The target is the chloroplastic translation initiation factor IF-1 from Chlorophyceae, and the binder is a 93-residue minibinder.

Target sequence: MNQLKKSFSPTEGKKDQNNLINDPQKNKQKKQKKLVDMEGLVTHNLSNGKFRLKLENGVEVIGHLSGKIRQNRIKIVVGDKVTVELSPYDLTKGRITYRHR
Starting binder sequence: GGSSKKKKMQMMMAMLQQMMQQIIAAMDAEEEEKKKKKKKNKKGKGSKTITTMLEEFISFIEEMIEQAENYEFKAFLRLIYEFYKKLLEKRLN

Structure prediction before any mutation:
């Protein structure tokens, strides 16, 4: 039967939503309550501060560098263990906030 | 069958989305209520708490994962599962 291919289609598997939203201070507070940290290994450098990560359960997500990581000039390379922050609005993308040694 | 199974999975996916939206909306409403009243209900509320909603969601998605056949789709469901399981753990701590 037919379905909405772009929502939760197995072929794409991500939401095509880029509504960034609202007052940053308020959003930051709400994000933290609904945000979840996961750990993963960097498997690929995708350029422009984006990386493919493999989480502990084997699932892959795309991470982008946080401003803190950039400000501290922390290099992220393939093989690094990182913390990625996920939000419920797009679980296939996250923010890399920490590099483990 | 394949056609019948695919239709059932499609309906389960729609329900999953709805449950996710309800959980996030409930969390947003809880936050707004706290700011207005400036008082702390211990868990927020009554008979169908956000914790109960999360527990029901986790059970539902566990069943979806078991029934899903496509590897990439299963992996996507597992990501959702892990996210909400950790969200529940945050609320219990």
């Amino acid at each position: 039967m037919n379905q909405l291919k772009k929502s939760f289609s197995p072929t794409e598997g991500k939401k095509d939503q880029n509504n960034l939203i609202n007052d940053p201070q308020k959003n930051k507070q709400k994000k933290q309550k609904k945000l979840v940290d996961m750990e993963g290994l960097v498997t690929h450098n995708l350029s422009n501060g984006k990386f493919r990560l493999k989480l502990e359960n084997g699932v892959e997500v795309i991470g982008h560098l946080s401003g803190k990581i950039r400000q501290n000039r922390i290099k992220i390379v393939v093989g690094d263990k990182v913390t990625v922050e996920l939000s419920p609005y797009d679980l296939t993308k996250g923010r890399i906030t920490y590099r483990h040694r | 069958g394949g056609s019948s199974k695919k239709k059932k999975m499609q309906m389960m996916m729609a329900m999953l989305q709805q449950m996710m939206q309800q959980i996030i909306a409930a969390m947003d409403a809880e936050e707004e209520e706290k700011k207005k009243k400036k008082k702390k209900n211990k868990k927020g509320k009554g008979s169908k708490t956000i914790t109960t909603m999360l527990e029901e969601f986790i059970s539902f998605i566990e069943e979806m994962i078991e029934q899903a056949e496509n590897y990439e789709f299963k992996a996507f469901l597992r990501l959702i599962y892990e996210f909400y399981k950790k969200l529940l753990e945050k609320r219990l701590n």

Every structure described here is a computed prediction, and every change in binding is a model's estimate from such structures; nothing has been measured.

In the first round the parent, meaning the best design so far, is the starting binder. Arg78 to Ser together with Leu79 to Phe probably improves binding, and the pair is carried forward. Both residues sit on the binder's third helix. Leu79 rests against target residues Val59, Val61 and Leu91; Phe79 gives up Val61 but reaches Met38, Leu55, Val59, Leu86 and Leu91. Residue 78 only grazes target Asn57, before and after. Nearby, binder Asp28 gains a hydrogen bond to target Tyr89, while Ile80 loses most of its contact with Leu91. The likely reason for the gain is that the larger aromatic side chain covers more of a greasy surface, although the two substitutions are not separated.

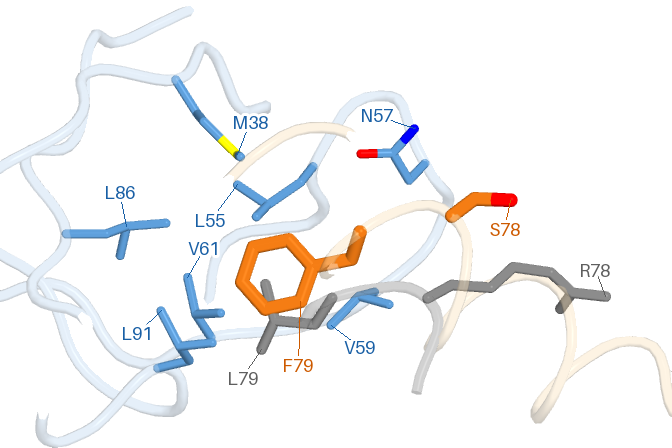
Leu79 to Phe and Arg78 to Ser, with the old side chains in gray, the new ones in orange and target residues including Met38, Leu55, Val59, Leu86 and Leu91 in blue. Throughout, dashed lines are the polar contacts of just the one model drawn; a bond that most other predictions lack is treated as absent in the text.

The second round tests Ser78 to Asn with Ile80 to Met. Compared with the parent, the pair is predicted to reduce affinity for the target, so the parent stays. Asn78 loses the slight contact that Ser78 has with target Asn57, and Met80 touches Leu91 as lightly as Ile80 does. Farther along the binder, Met13, Leu16 and Met20 pick up contacts with target Leu4 and Phe8, near the target's N-terminus. These extra contacts bring no predicted benefit, and the contact changes do not clearly account for the decline.

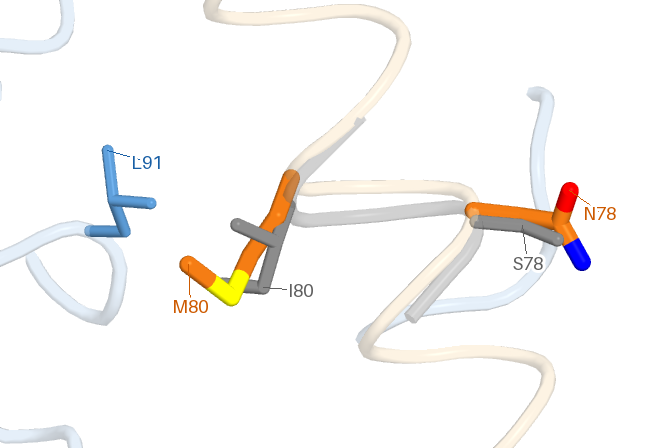
Ile80 to Met and Ser78 to Asn, with the old binder laid onto the new pose and target Leu91 drawn.

In the third round a change is made to the binder: Lys35 to Arg on the first helix and Phe76 to Leu on the third. The predicted outcome for binding is essentially no change, and the parent is kept. Residue 35 has no lasting contact with the target in either form, and the substitution preserves its positive charge. Residue 76 lies at the edge of the interface, where both Phe and Leu just reach target Val59. With so little contact at stake, losing the aromatic ring probably costs little here.

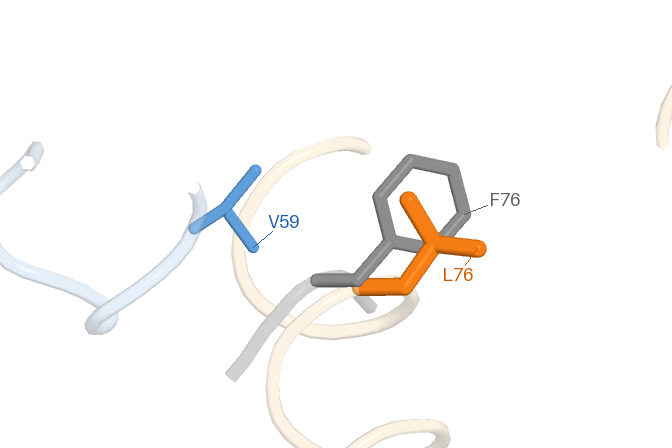
Phe76 to Leu, with the old binder laid onto the new pose and target Val59 drawn.

The fourth round pairs Ile24 to Met with Ile80 to Phe. Together they make predicted binding much weaker, and the parent remains in place. Ile24, on the first helix, lies against target Pro88 and Tyr89, while Ile80, on the third, lightly touches Leu91. With both substitutions present, the model no longer settles on a reliable placement of the binder, so the new contacts of Met24 and Phe80 cannot be read. One possibility is that the longer Met or the bulkier Phe fits poorly, but the round cannot say which matters.

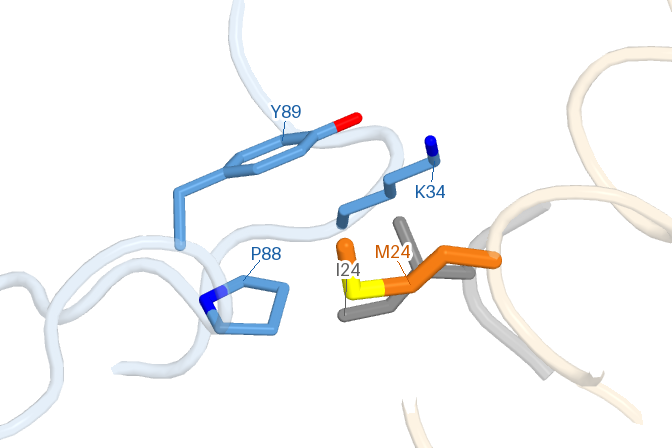
Ile24 to Met, with target residues Lys34, Pro88 and Tyr89 drawn.

In the fifth round, Ile24 to Val and Glu31 to Asp probably make no real difference to binding, and the parent is not replaced. Val24 keeps the contacts with target Pro88 and Tyr89 that Ile24 makes. Glu31, also on the first helix, lies along target Lys30 in the parent; the shorter Asp31 forms a salt bridge with Lys34 instead. Binder Asp28 also gains contact with Tyr89. The near-even result is plausible because both substitutions preserve character: one branched hydrophobic residue replaces another, and one acid replaces another.

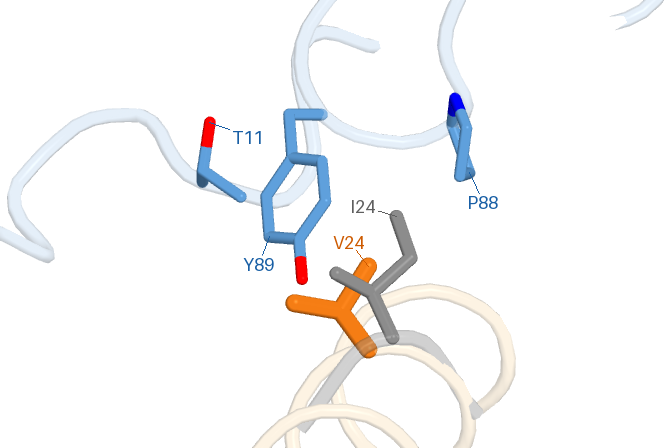
Ile24 to Val, with the old binder laid onto the new pose and target residues Thr11, Pro88 and Tyr89 drawn.

The sixth round combines Phe76 to Tyr with Lys85 to Thr, both on the third helix. Compared with the parent, the pair is predicted to enhance affinity for the target, and it is carried forward with the earlier Ser78 and Phe79. The contacts do not explain the gain. Tyr76 touches target Val59 as faintly as Phe76 does, and residue 85 makes no steady contact in either form. Removing a positive charge from a binder that faces a lysine-rich target may help, but that is only an inference, and the round does not divide the credit.

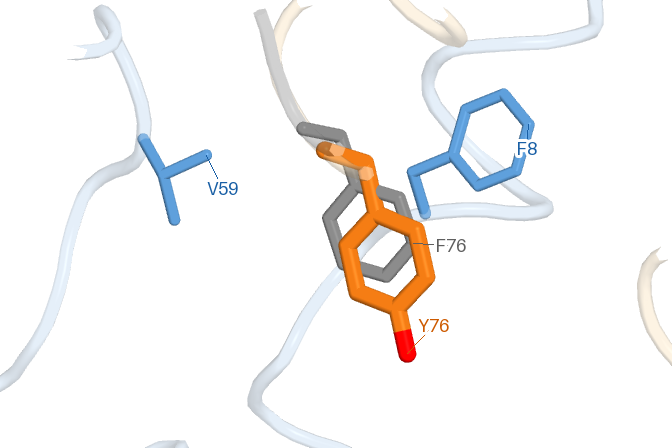
Phe76 to Tyr, with the old binder laid onto the new pose and target residues Phe8 and Val59 drawn.

In the seventh round a change is made to the new parent: Tyr76 to Lys and Phe83 to Tyr. The predicted outcome for binding is a large decline, and the parent stands. Phe83 occupies the middle of the third helix's contact surface, against target Val36, Met38, Leu86, Ser87, Pro88 and Leu91. Tyr83 keeps all of these neighbors and adds hydrogen bonds to the backbone of Lys34 and Leu86. Lys76, by contrast, loses the faint contact with Val59. The added positive charge may be unwelcome beside this target, but the visible contacts do not explain so large a drop, and either substitution could be responsible.

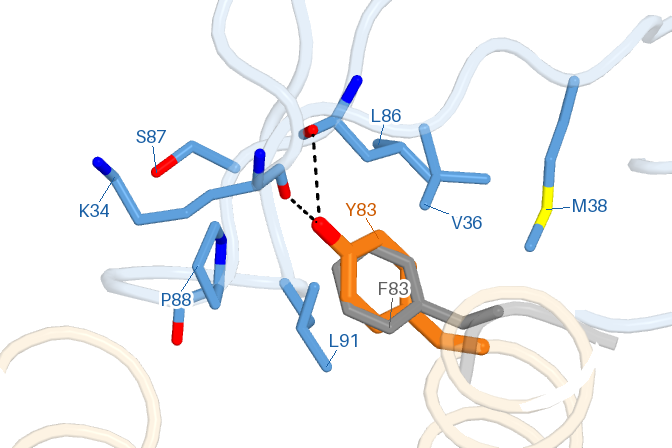
Phe83 to Tyr, with target residues including Lys34, Val36, Met38, Leu86, Pro88 and Leu91 drawn.

The eighth round brings Met27 to Leu on the first helix and Glu89 to Ala on the third. Together they leave predicted binding about the same, and the parent is retained. Met27 lies over target Lys34; Leu27 spreads itself more thinly, with light touches on Lys34, Pro88 and Tyr89. Residue 89 has no steady target contact either way. Elsewhere, binder Glu31 gains a salt bridge with Lys30, and Ser78 gains a hydrogen bond to Asn57. Leu and Met are similar in size and greasiness, which probably helps this position tolerate the exchange.

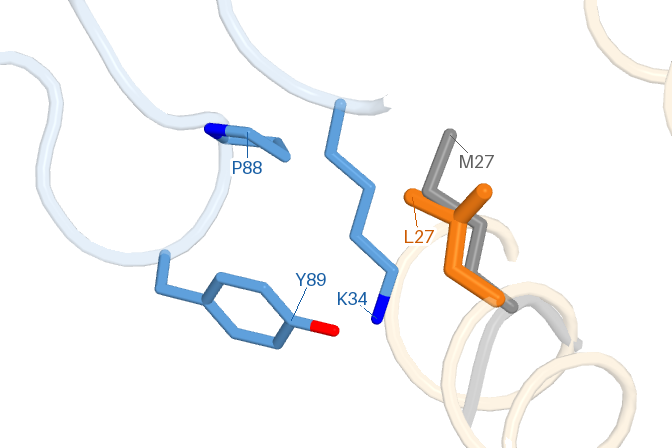
Met27 to Leu, with target residues Lys34, Pro88 and Tyr89 drawn.

In the ninth round, Tyr71 to Ala and Phe73 to Thr probably make little or no difference to binding, and the parent is unchanged. Both positions lie toward the start of the third helix, and neither has a steady target contact before or after. Two aromatic side chains are lost, yet no interface contact goes with them, which is the likely reason the prediction barely moves.

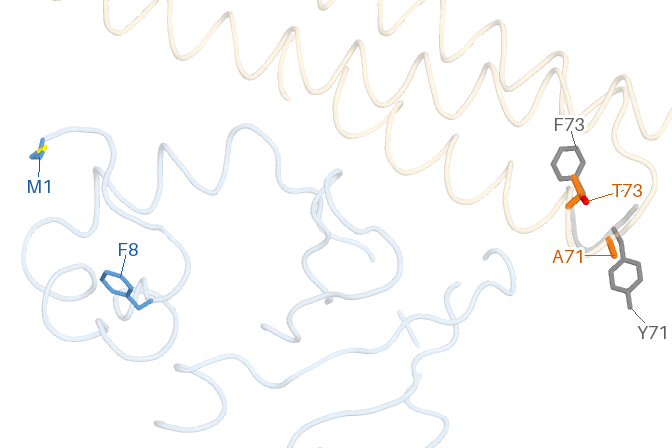
Phe73 to Thr and Tyr71 to Ala, with target residues Met1 and Phe8 drawn.

The tenth round joins Met64 to Ala, on the second helix, with Lys90 to Gln, near the end of the third. Compared with the parent, the pair is predicted to roughly preserve affinity for the target, and the parent stays. Residue 64 does not contact the target. The side chain of Lys90 hydrogen-bonds to the backbone of target Gln32 and Leu35; Gln90 keeps only the bond to Leu35. A neutral polar side chain can still hydrogen-bond, which may be why the loss of charge is tolerated.

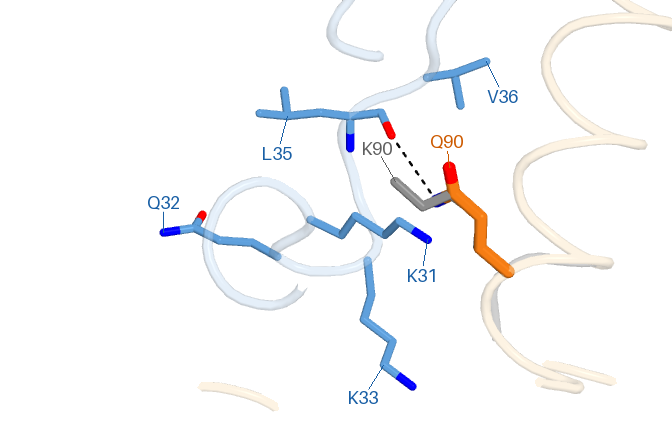
Lys90 to Gln, with target residues Lys31, Gln32, Lys33, Leu35 and Val36 drawn.

In the eleventh round a change is made to the binder: Glu31 to Pro on the first helix and Glu72 to Leu on the third. The predicted outcome for binding is close to no change, and the parent is kept. Glu31 forms a salt bridge with target Lys34, which Pro31 cannot replace, while residue 72 has no steady contact in either form. Nearby, binder Glu32 comes to lie against target Lys26, and the crowding of binder Lys34 against target Lys33, two like charges, disappears. The salt bridge at position 31 therefore seems to contribute little on its own.

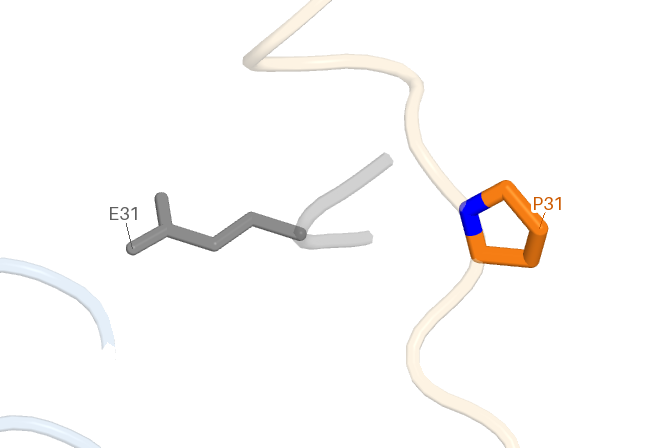
Glu31 to Pro, with the old binder laid onto the new pose and no target residue close enough to be drawn.

The twelfth round tries Glu82 to Asp and Tyr84 to Val, both on the third helix. The pair makes predicted binding weaker, so the parent is not replaced. Asp82 still lies against target Met38, as Glu82 does. Tyr84 brushes target Pro88, and Val84 loses that touch. The smaller, non-aromatic side chain may leave this edge less well covered, though the lost contact is slight and the shortened acid could also play a part.

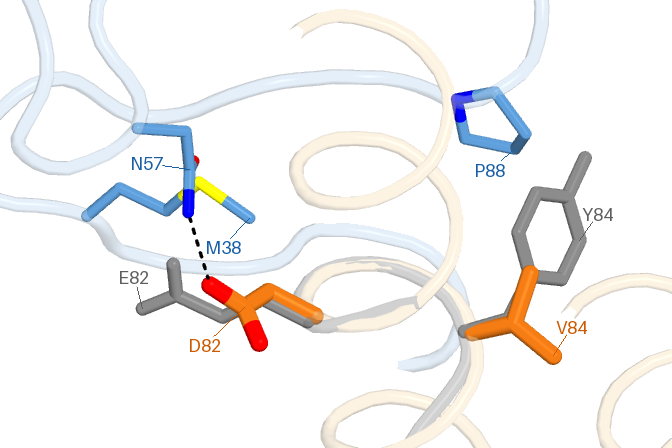
Glu82 to Asp and Tyr84 to Val, with target residues Met38, Asn57 and Pro88 drawn.

In the thirteenth round, Lys34 to Glu on the first helix and Asn70 to Asp in a loop probably make no appreciable difference to binding, and the parent remains. Binder Lys34 sits near target Lys33, an unfavorable meeting of like charges; Glu34 turns it into a salt bridge. Residue 70 touches nothing on the target. Ser78 also gains a hydrogen bond to Asn57. The charge reversal looks sensible on paper, but the prediction gives it no clear advantage, perhaps because the pairing is weak at an exposed site.

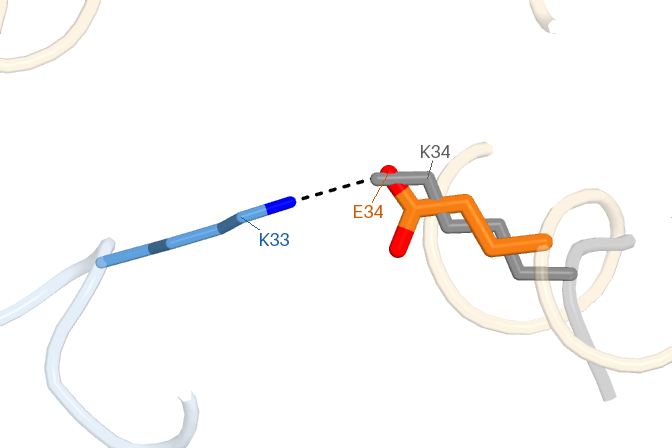
Lys34 to Glu, with target Lys33 drawn.

The fourteenth round couples Asp28 to Trp with Lys90 to Thr. Compared with the parent, the pair is predicted to reduce affinity for the target sharply, and the parent stays. Asp28, on the first helix, has a salt bridge with target Lys34 and a hydrogen bond to Tyr89; Trp28 has no steady contact. Thr90 likewise loses the hydrogen bonds that Lys90 makes to the backbone of Gln32 and Leu35. The binder also shifts on the target. Losing polar anchors on two helices at once is a plausible cause, but their separate shares are unknown.

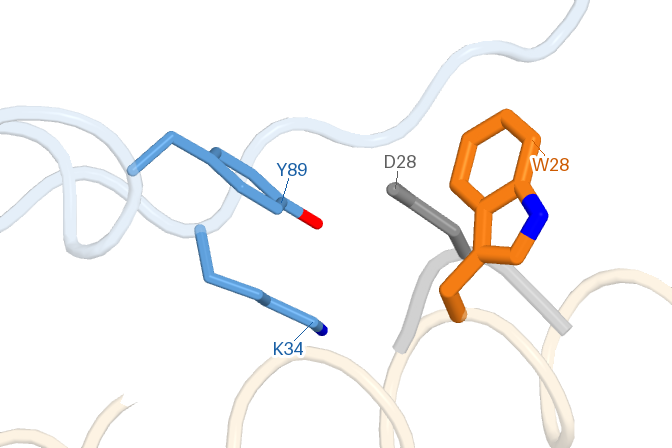
Asp28 to Trp, with target residues Lys34 and Tyr89 drawn.

In the fifteenth round a change is made to the third helix: Phe79 to Ala and Leu87 to Ile. The predicted outcome for binding is a large decline, and the parent holds. Phe79 touches target Met38, Leu55, Asn57, Val59, Leu86 and Leu91, while Leu87 covers Lys34 and Val36. After the substitutions the binder's placement is too uncertain for new contacts to be trusted. Ala is far smaller than Phe and probably leaves much of the greasy surface uncovered, though Ile87 may contribute.

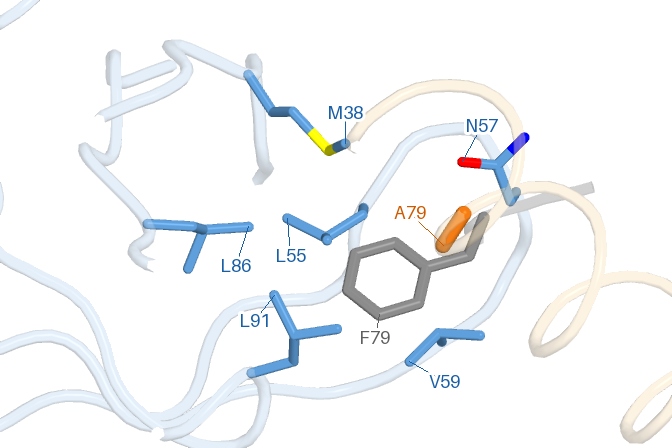
Phe79 to Ala, with the variant laid onto the earlier design's pose and target residues Met38, Leu55, Asn57, Val59, Leu86 and Leu91 drawn.

The sixteenth round sets Phe73 to Val beside Ile80 to Leu. Predicted binding is nearly unchanged by the pair, and the parent is retained. Residue 73 again has no steady contact, and Leu80 touches target Leu91 as lightly as Ile80 does. On the first helix, Met27 loses its contact with Lys34 and Asp28 loses its salt bridge to the same residue, while Lys90 comes to lie against Lys33. Ile and Leu are equally greasy and alike in size, which probably explains the tolerance at position 80.

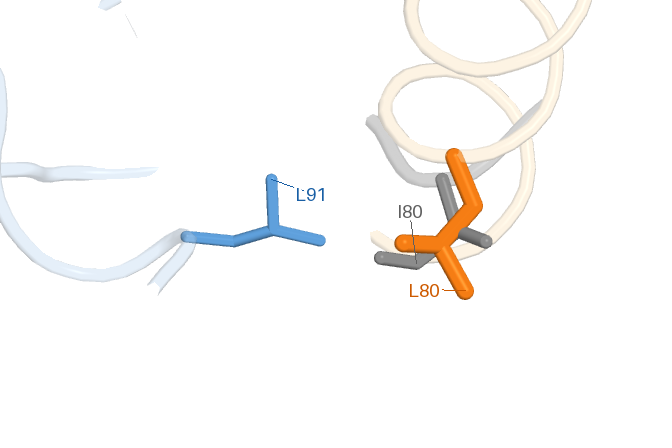
Ile80 to Leu, with target Leu91 drawn.

In the seventeenth round, Glu72 to Val and Phe79 to His probably impair binding severely, and the parent is kept. His79 has no steady target contact, in place of the broad contact made by Phe79. Val72 now brushes target Val36, Asp37 and Met38, a sign that the binder sits differently. His is aromatic but more polar than Phe, so it probably suits this greasy patch less well, although Val72 may also influence the new placement.

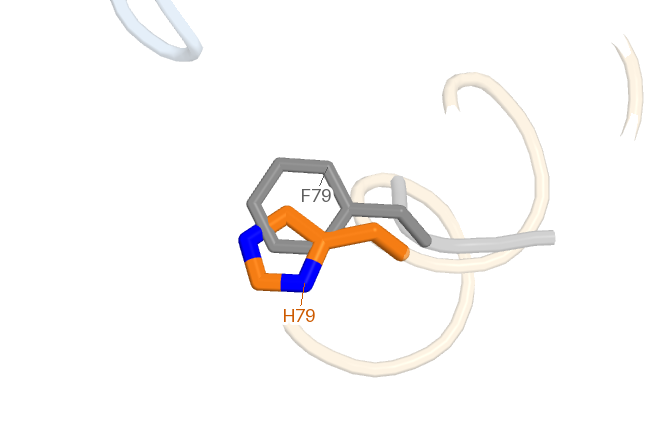
Phe79 to His, with the old binder laid onto the new pose and no target residue close enough to be drawn.

The best design overall is the parent established in the sixth round, carrying Tyr76, Ser78, Phe79 and Thr85. It is predicted to bind far better than the starting binder.

Final binder sequence: GGSSKKKKMQMMMAMLQQMMQQIIAAMDAEEEEKKKKKKKNKKGKGSKTITTMLEEFISFIEEMIEQAENYEFKAYLSFIYEFYTKLLEKRLN

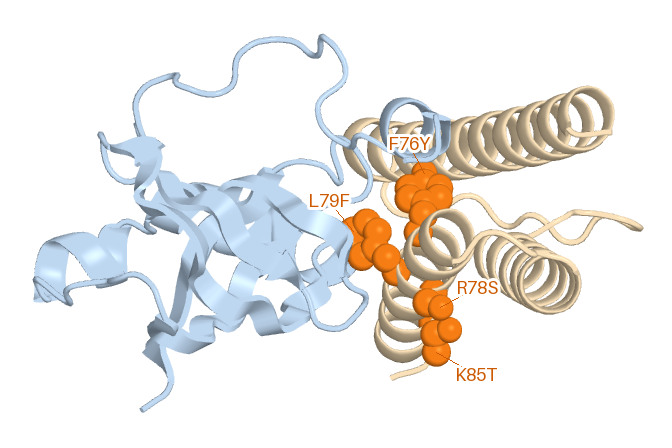
The whole final complex, with the target in pale blue, the binder in pale orange and the side chains that differ from the start shown as orange spheres.

For this target, the predictions favor a third helix that presents a broad greasy face. Position 79 is the clearest case: Phe accompanies a gain over Leu, and both Ala and His accompany large losses, though always alongside a second substitution. Phe83 covers much of the same surface, and Leu87 extends it toward target Lys34 and Val36; changes at either are best approached cautiously, since each was tested only once and in company. Position 80 accepts Ile or Leu, while Met and Phe appear only in weaker pairs.

On the first helix, a modest hydrophobic residue suits position 24, where Ile and Val perform alike, and position 27 accepts Met or Leu. An acid at position 28 answers target Lys34 and Tyr89, and Trp there coincides with a large loss. Position 90 appears to want a polar side chain long enough to reach the target's backbone: Lys and Gln are both tolerated, whereas Thr appears in a much weaker pair.

Added salt bridges at positions 31 and 34 bring no clear predicted gain, so they look secondary to the greasy core. What to avoid, with the doubt that paired substitutions leave, is a small or polar residue at 79, the loss of the acid at 28, and Lys at the edge position 76, where Tyr is part of the best design.